Engineer: The target is a TlpA family protein disulfide reductase from Carboxylicivirga: MLAQEVENITISQLKERVAAGADTLYVINFWATWCHPCVEELPIFESDEVQQLGSNLKVLLVSLDFKSQKEKQLLPFLSKRQIKPEVVLLDERNPNEWIDKIDATWSGAIPATVVYHQKKKAFHEGEMDVPSLLELISNVQ

The starting binder is a nanobody, numbered sequentially along its chain: DVQLQASGGGSVQAGGSLRLSCVASQNIDLFPFLGWYRQVPGSQRERVALIWDDSPLYAGSVEGRFTISRDNAKNSIYLQMNNLKPEDSAVYYCRAQGEYDYWGQGTQVTVSS

Backbone model:
Amino acid sequence: MLAQEVENITISQLKERVAAGADTLYVINFWATWCHPCVEELPIFESDEVQQLGSNLKVLLVSLDFKSQKEKQLLPFLSKRQIKPEVVLLDERNPNEWIDKIDATWSGAIPATVVYHQKKKAFHEGEMDVPSLLELISNVQ
Amino acid sequence: DVQLQASGGGSVQAGGSLRLSCVASQNIDLFPFLGWYRQVPGSQRERVALIWDDSPLYAGSVEGRFTISRDNAKNSIYLQMNNLKPEDSAVYYCRAQGEYDYWGQGTQVTVSS
């Protein structure tokens, strides 16, 4: 199995990726290995129902694990669980600045999911299932 | 399984100070996120102050006036509130998020002009 490489990313870099993605439907999930409901919901992003939405779907899993625990905790977790969507590690020092850049209503708690399509955005805080994720995605199509 | 007990609210005149306390029933080192939030009736709960990765952060409206801290020996989180304003009046809730997400019951802060 290939070792997973996890890029460190800022929120500005994340938003640049979204802006460059043209017609891409971005499903962006904020999670951490220590967060039980985050881990429980991870399979919904690879579900057949979500993957059938089209060829322009991009799932991005943004980890809030500490940078110091990347090699000891995050990378082994991804390998053991065979996580297929791209994972990046959030590299931000001031949560008050980046949390609001995602959504002004976000309390900072995880899991949280934001979807972007073209110039539309929808945000959800809390654990989801497949029907609720599909509903969130419908708000940007 | 984890209980958070918030206390220290009360009534003060504008310009006054209060110190909120939140005592956890378990070791607070287990929680990567610790924080204080506030809510006015009819509004959504808003972030006031957080500790994430040992770094404190503050909402812009309270920066320079409020200080979040913790005392691991007492399993406690504090919010020192100085130079209070009438718009700081709210129920204040402590929060601890680790494996699961826990909230205290709230403590009322009332600031009169």

Analyst: All structures and binding effects discussed here are computed predictions, not measurements.

Engineer: Does the Phe33Lys/Trp52Val variant hold on to the target more tightly?

Analyst: Seemingly not; its predicted grip loosens greatly. In the parent sequence, Trp52 in CDR2 rests against the target's Phe66 and Pro95, while Phe33 in CDR1 has no consistent partner. The variant cannot be placed reliably on the target. Losing the aromatic surface at 52 may matter, but the two replacements cannot be judged separately.

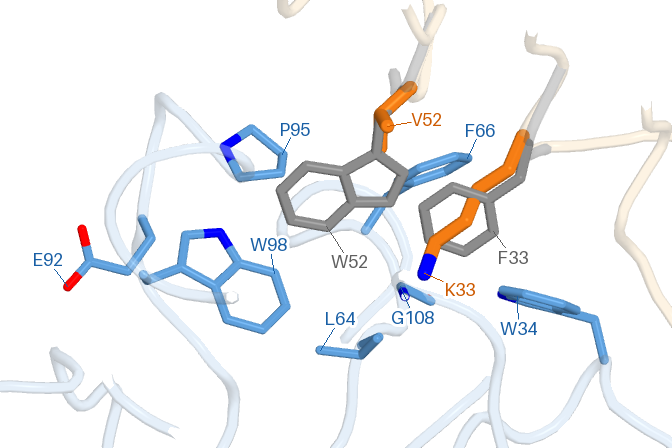
Phe33Lys/Trp52Val laid onto the parent's pose near target Trp34, Phe66 and Pro95, with old side chains gray, new ones orange and target residues blue. Each close-up shows one of several predicted models, with close polar atoms joined by dashes; some don't hold up in repeat predictions, and the text doesn't count them.

Engineer: What happens to binding when the binder carries Trp52Phe/Leu57Ala?

Analyst: Binding probably improves greatly. Phe52 keeps the target's Phe66 and Pro95 and adds Leu64. Further along CDR2, Leu57 lay against target Asn94 and Asn96, whereas Ala57 touches Asn94 and Pro95 and hydrogen-bonds to Asn96 through its backbone. The binder's Arg47 and Leu50 also pick up Asn96. Smaller side chains may let the loop settle closer, though neither can take the credit alone. This design becomes the parent sequence.

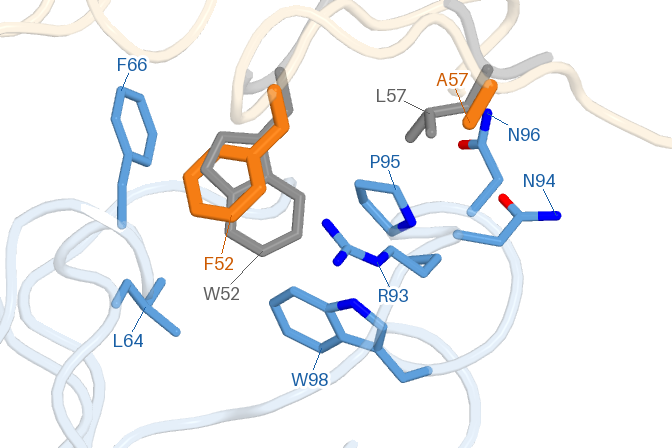
Trp52Phe/Leu57Ala beside target Leu64, Phe66, Asn94, Pro95 and Asn96.

Engineer: Does Ala59Ile reduce binding to the target?

Analyst: Yes, it is predicted to. Ala59 in CDR2 only grazes the target's Asn96, and isoleucine finds no lasting contact. Meanwhile, binder Leu50 loses Asn96, and Ala57 loses both Asn94 and its hydrogen bond to Asn96. The branched side chain may unsettle its neighbours, so alanine stays.

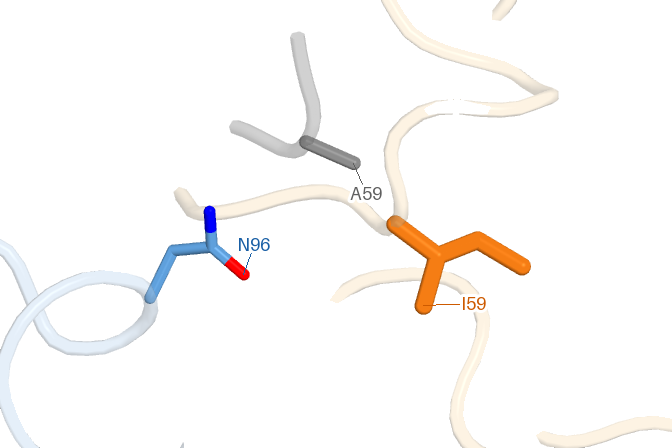
Ala59Ile near target Asn96.

Engineer: Relative to the parent sequence, would Leu50Tyr be expected to raise or lower binding?

Analyst: Lower it, most likely, and by a lot. Leu50 in CDR2 sits against the target's Pro95 and Asn96, and with tyrosine no dependable binding arrangement emerges. The space may be too tight for a rigid ring. Leucine is kept.

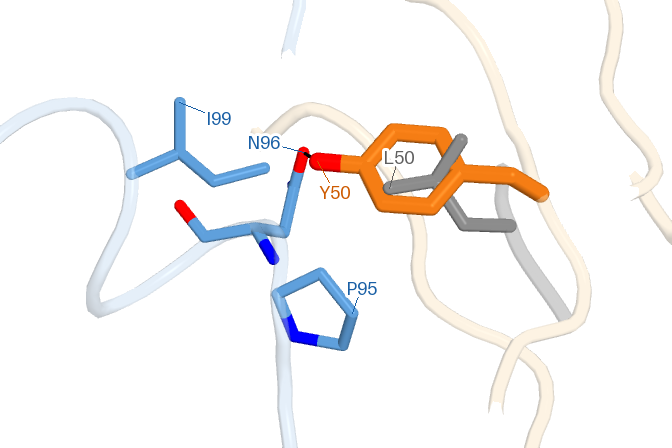
Leu50Tyr with target Pro95, Asn96 and Ile99.

Engineer: Describe the change in predicted affinity resulting from Asp53Arg.

Analyst: Predicted affinity falls. Asp53 in CDR2 touches the target's Phe66. Arginine keeps that contact and adds hydrogen bonds to the backbone of target Leu64 and Asp65, but the bond from binder Ala57 to Asn96 disappears. The new bonds apparently do not repay that loss or the cost of a longer, oppositely charged side chain, so aspartate stays.

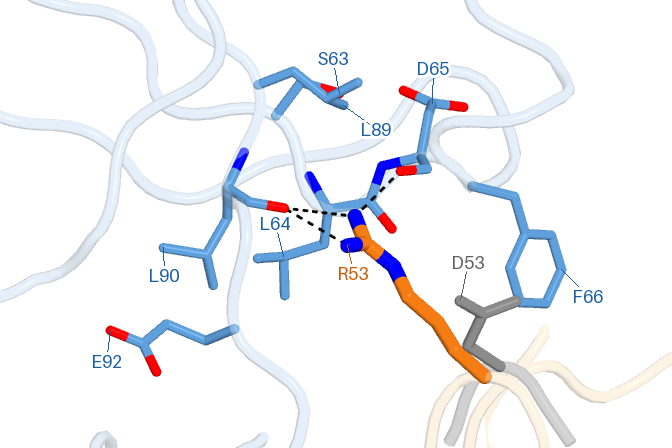
Asp53Arg beside target Leu64, Asp65 and Phe66.

Engineer: Does Tyr58Leu reduce the binder's affinity for the target?

Analyst: Yes, modelled affinity decreases. Tyr58 in CDR2 only brushes the target's Asn94 and Asn96. Leu58 gains a backbone hydrogen bond to Asn96, but binder Leu50 slips off Asn96 and Ala57 off Asn94. The lost packing may outweigh the new bond, and the parent sequence stands.

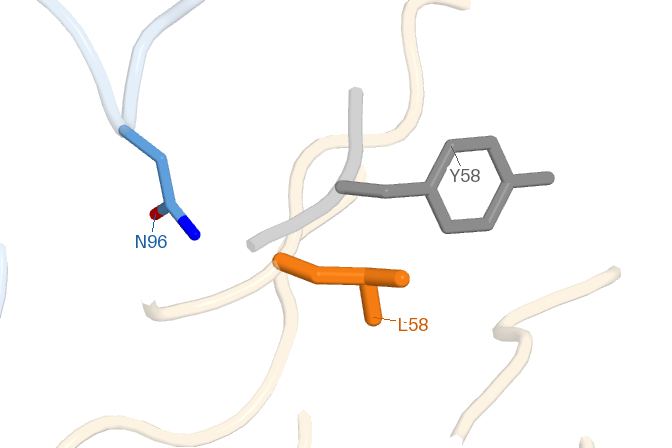
Tyr58Leu near target Asn96.

Engineer: Does the Gln97Leu variant hold on to the target more tightly?

Analyst: Seemingly not; its computed grip is far looser. Gln97 in CDR3 lies against the target's Trp34 and Ala109 and hydrogen-bonds to the backbone of Ile110. A leucine side chain cannot make that bond, which may be why this design has no trustworthy bound position. Glutamine remains.

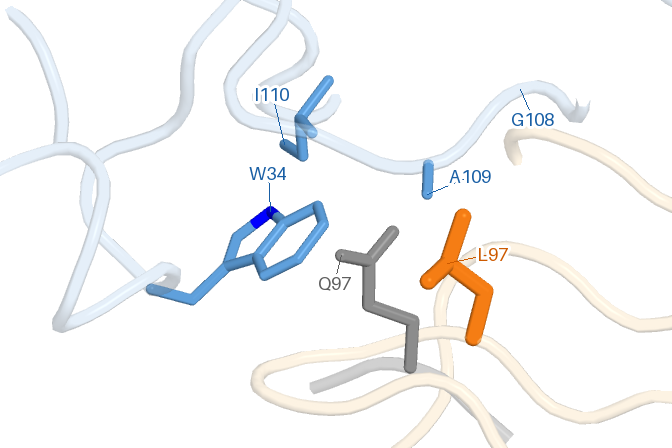
Gln97Leu among target Trp34, Gly108, Ala109 and Ile110.

Engineer: What happens to binding when the binder carries Ser55Tyr?

Analyst: Binding probably improves. Ser55 in CDR2 has no stable contact, whereas tyrosine reaches the target's Arg93 and Asn94, plausibly because its broad ring offers them a surface to lie against. Binder Phe52 gains target Trp98, and the Tyr58 backbone bonds to Asn96. In exchange, binder Arg47 lets go of Ile99 and the Trp106 backbone, and Leu50 of Asn96. Tyr55 joins the parent sequence.

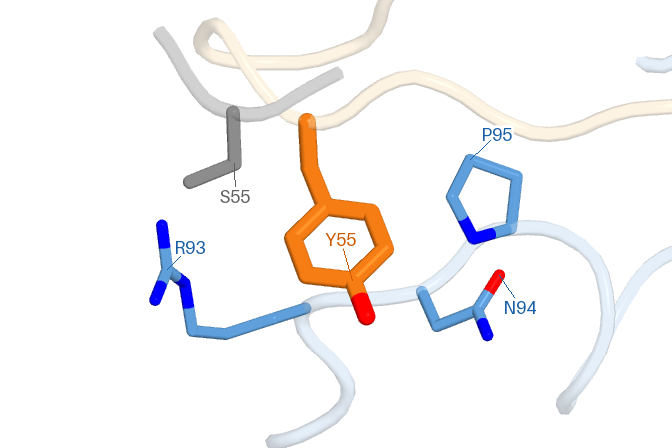
Ser55Tyr beside target Arg93, Asn94 and Pro95.

Engineer: Does Leu50Phe reduce binding to the target?

Analyst: Yes, predicted binding drops sharply. Phenylalanine touches the target's Pro95 just as leucine does, and the binder's Arg47 and Arg95 even gain interactions, so the contacts do not explain the drop. Together with the tyrosine result, it suggests that a ring fits poorly here. Leu50 stays.

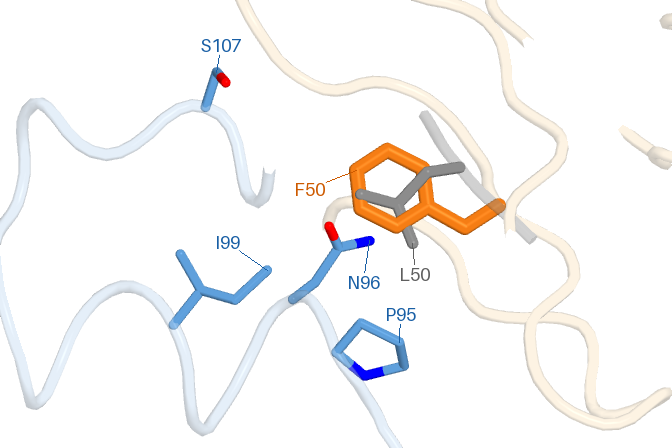
Leu50Phe with target Pro95, Asn96, Ile99 and Ser107.

Engineer: Would Gln97Asn be expected to raise or lower binding relative to the parent sequence?

Analyst: Lower it substantially, most likely. Gln97 now presses against the target's Ala109 and Ile110 and bonds to the Ile110 backbone. Asparagine, one carbon shorter, merely skims Trp34 and Ile110, and contacts around CDR2 shift too. Since leucine also fares badly, the position appears to need both an amide and the reach to deliver it. Glutamine is retained.

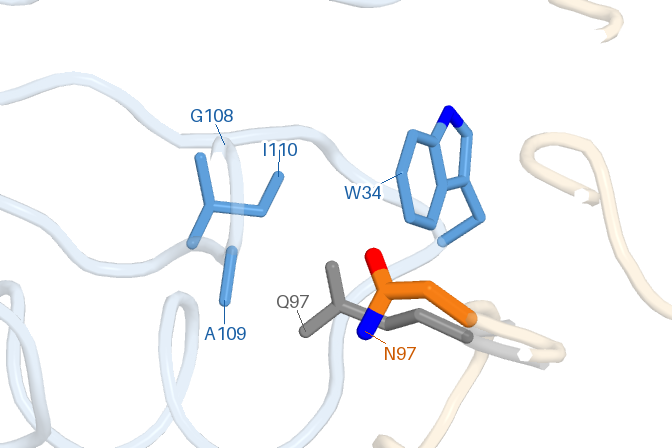
Gln97Asn among target Trp34, Gly108, Ala109 and Ile110.

Engineer: How does predicted affinity change with Phe33Leu?

Analyst: Predicted affinity rises. In the current parent sequence, Phe33 contacts the target's Trp34, Leu64 and Trp98, while leucine touches Gly108 instead. Elsewhere, binder Phe52 gains target Trp34, Tyr55 gains Pro95, and Arg47 recovers Ile99. A smaller hydrophobic residue in CDR1 may leave Phe52 more room on this nonpolar patch. Leu33 is carried forward.

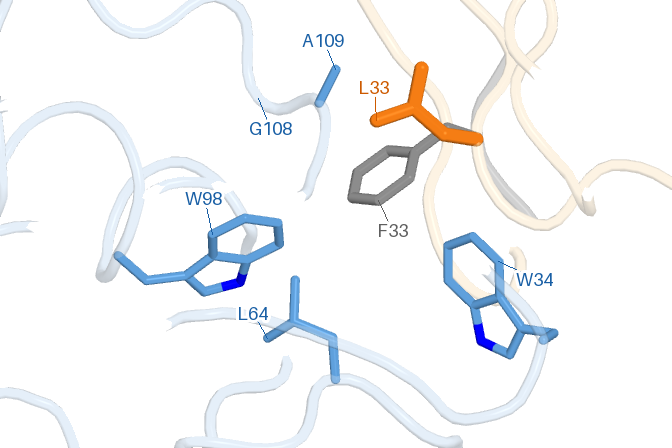
Phe33Leu beside target Trp34, Leu64, Trp98 and Gly108.

Engineer: Does Tyr55Phe reduce the binder's affinity for the target?

Analyst: No, computed affinity seems steady. Both rings lie against the target's Arg93, Asn94 and Pro95, which suggests that the ring does the work and the hydroxyl adds little. With no clear gain, the parent sequence keeps tyrosine.

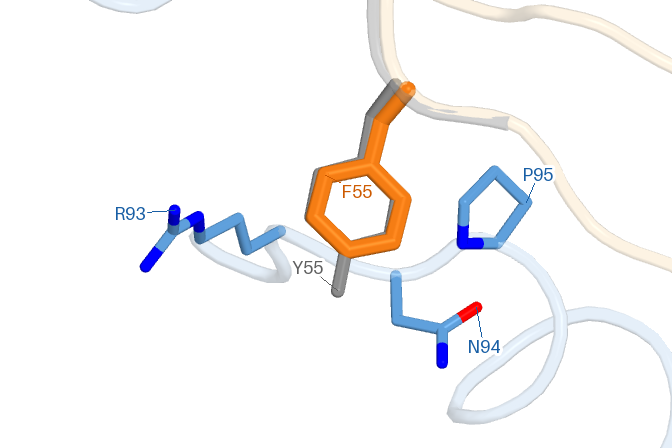
Tyr55Phe beside target Arg93, Asn94 and Pro95.

Engineer: Does the Asp101Trp variant hold on to the target more tightly?

Analyst: Seemingly not; its modelled grip loosens markedly. Asp101 in CDR3 has no regular partner on the target. Tryptophan reaches target Ala109, and binder Arg47 regains its bond to the Trp106 backbone, but Phe52 loses target Trp34 and Tyr55 loses Asn94 and Pro95. Bulk here may tilt CDR2 out of place, and the lost charge could also matter. Aspartate stays.

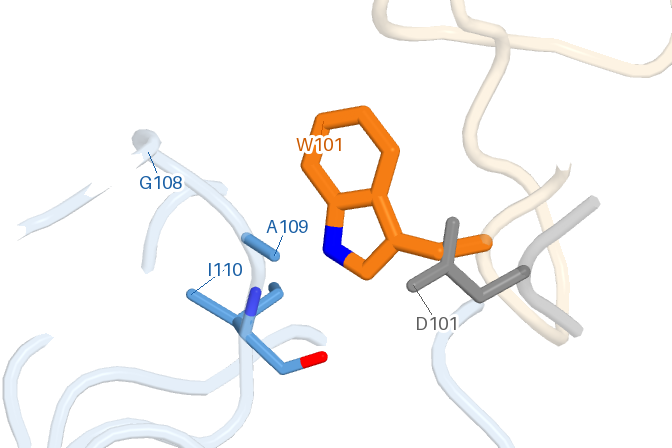
Asp101Trp near target Gly108, Ala109 and Ile110.

Engineer: What happens to binding when the binder carries Leu33Pro/Phe52Leu?

Analyst: Binding probably deteriorates severely. In the parent sequence, Leu33 meets the target's Gly108, and Phe52 nestles among Trp34, Leu64, Phe66 and Trp98. The variant yields no convincing complex. Proline could distort CDR1, and leucine could fill that largely aromatic patch less well, but their effects cannot be separated. Neither is adopted.

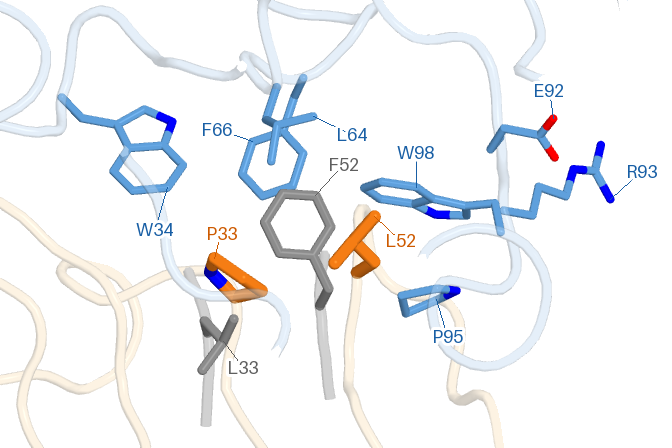
Leu33Pro/Phe52Leu with target Trp34, Leu64, Phe66 and Trp98.

Engineer: Does Tyr58Met reduce binding to the target?

Analyst: No, binding is predicted to hold. Both residues bond to the target's Asn96 through their backbone, and the loss of binder Phe52's contact with Trp34 and Gln97's packing against Ile110 has little apparent cost. The ring seems dispensable, although leucine's result in an earlier parent warns that not every side chain will do. Tyr58 remains.

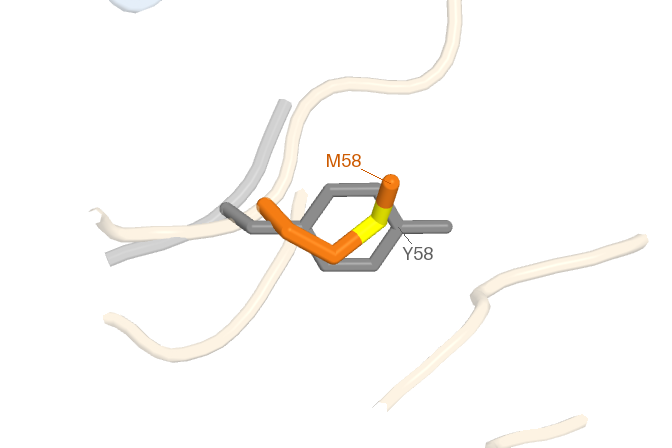
Tyr58Met, with no target residue near enough to be drawn.

Engineer: In the current parent sequence, would Leu50Tyr be expected to raise or lower binding?

Analyst: Lower it, most likely, and again by a lot. This time tyrosine can be placed: it keeps leucine's contact with target Pro95, adds Ile99 and hydrogen-bonds to Asn96, while binder Phe52 loses Trp34. Those contacts hardly account for so large a fall, but crowding by a ring would fit every result at this position. Leucine stays.

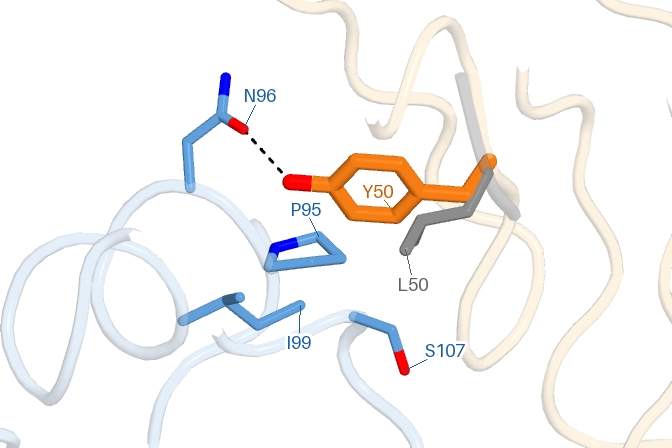
Leu50Tyr with target Pro95, Asn96, Ile99 and Ser107.

Engineer: Describe the change in predicted affinity resulting from Gly98Ser.

Analyst: Predicted affinity falls. At this CDR3 position, both residues make only glancing contact with the target's Trp34 and Cys35, though with serine the binder's Phe52 loses Trp34. The local contacts offer no explanation; perhaps the loop relies on glycine's backbone freedom. Glycine is kept.

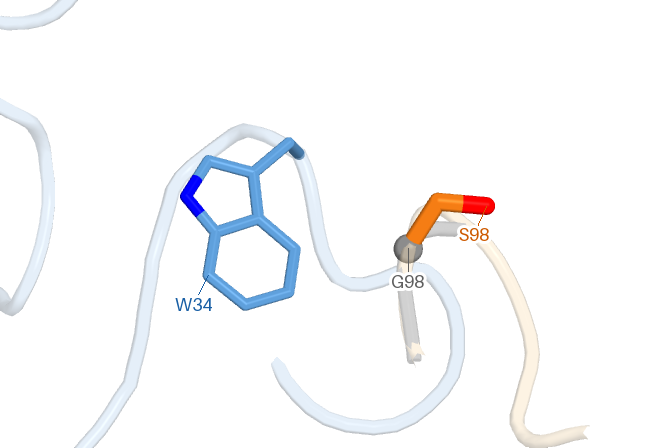
Gly98Ser near target Trp34.

Engineer: Does Tyr55Gly reduce the binder's affinity for the target?

Analyst: Yes, expected affinity decreases steeply. Glycine gives up the ring's contacts with the target's Arg93, Asn94 and Pro95. Binder Phe52 trades Trp34 and Trp98 for Pro95, and Tyr100 loses its hydrogen bond to target His36. With serine also behind tyrosine, and phenylalanine level with it, a ring at 55 appears to steady the wider interface. Tyrosine stays.

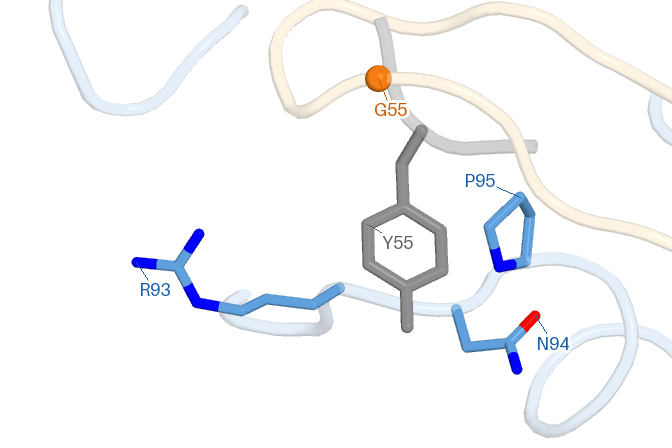
Tyr55Gly beside target Arg93, Asn94 and Pro95.

Engineer: Which design comes out best overall?

Analyst: The one carrying Phe33Leu/Trp52Phe/Ser55Tyr/Leu57Ala, which has a confidently modelled interface and is predicted to bind far better than the starting nanobody: DVQLQASGGGSVQAGGSLRLSCVASQNIDLFPLLGWYRQVPGSQRERVALIFDDYPAYAGSVEGRFTISRDNAKNSIYLQMNNLKPEDSAVYYCRAQGEYDYWGQGTQVTVSS

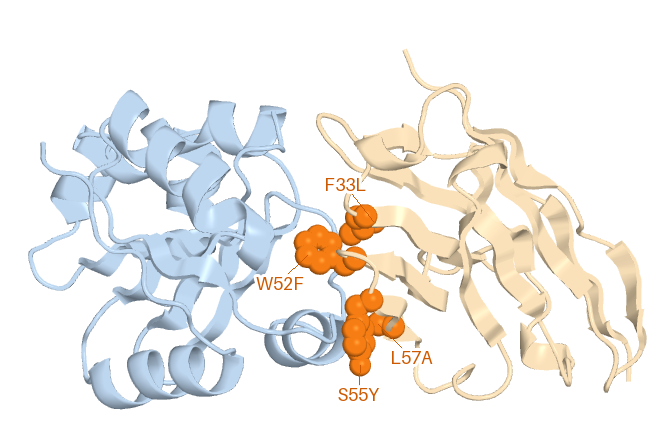
The whole final complex, with the target pale blue, the binder pale orange and the side chains that differ from the start as orange spheres.

Engineer: What does this target want from a binder?

Analyst: The predictions favor closely fitted hydrophobic side chains around CDR2. Phe52 occupies the patch formed by target Trp34, Leu64, Phe66 and Trp98, with leucine preferred over phenylalanine at binder position 33. Tyrosine or phenylalanine at 55 covers target Arg93 through Pro95. The binder's Leu50 and small Ala57 also meet Pro95, while the backbone at 58 bonds to Asn96.

In CDR3, they favor Gln97 for its reach to the target's Ile110 backbone, followed by Gly98. Other polar contacts belong to positions never varied here: binder Glu99 and Tyr100 bond to target His36, binder Tyr37 and Arg95 bond to Ser107, and binder Arg47 and Arg95 form salt bridges with Asp100 and Glu125, respectively.

The predictions argue against aromatic rings at binder position 50, added bulk at 59 or 101, arginine at 53, leucine at 58, a shorter or nonpolar residue at 97, and removing the ring at 55. A new contact is no guarantee of better predicted binding, especially when it disturbs the packing elsewhere.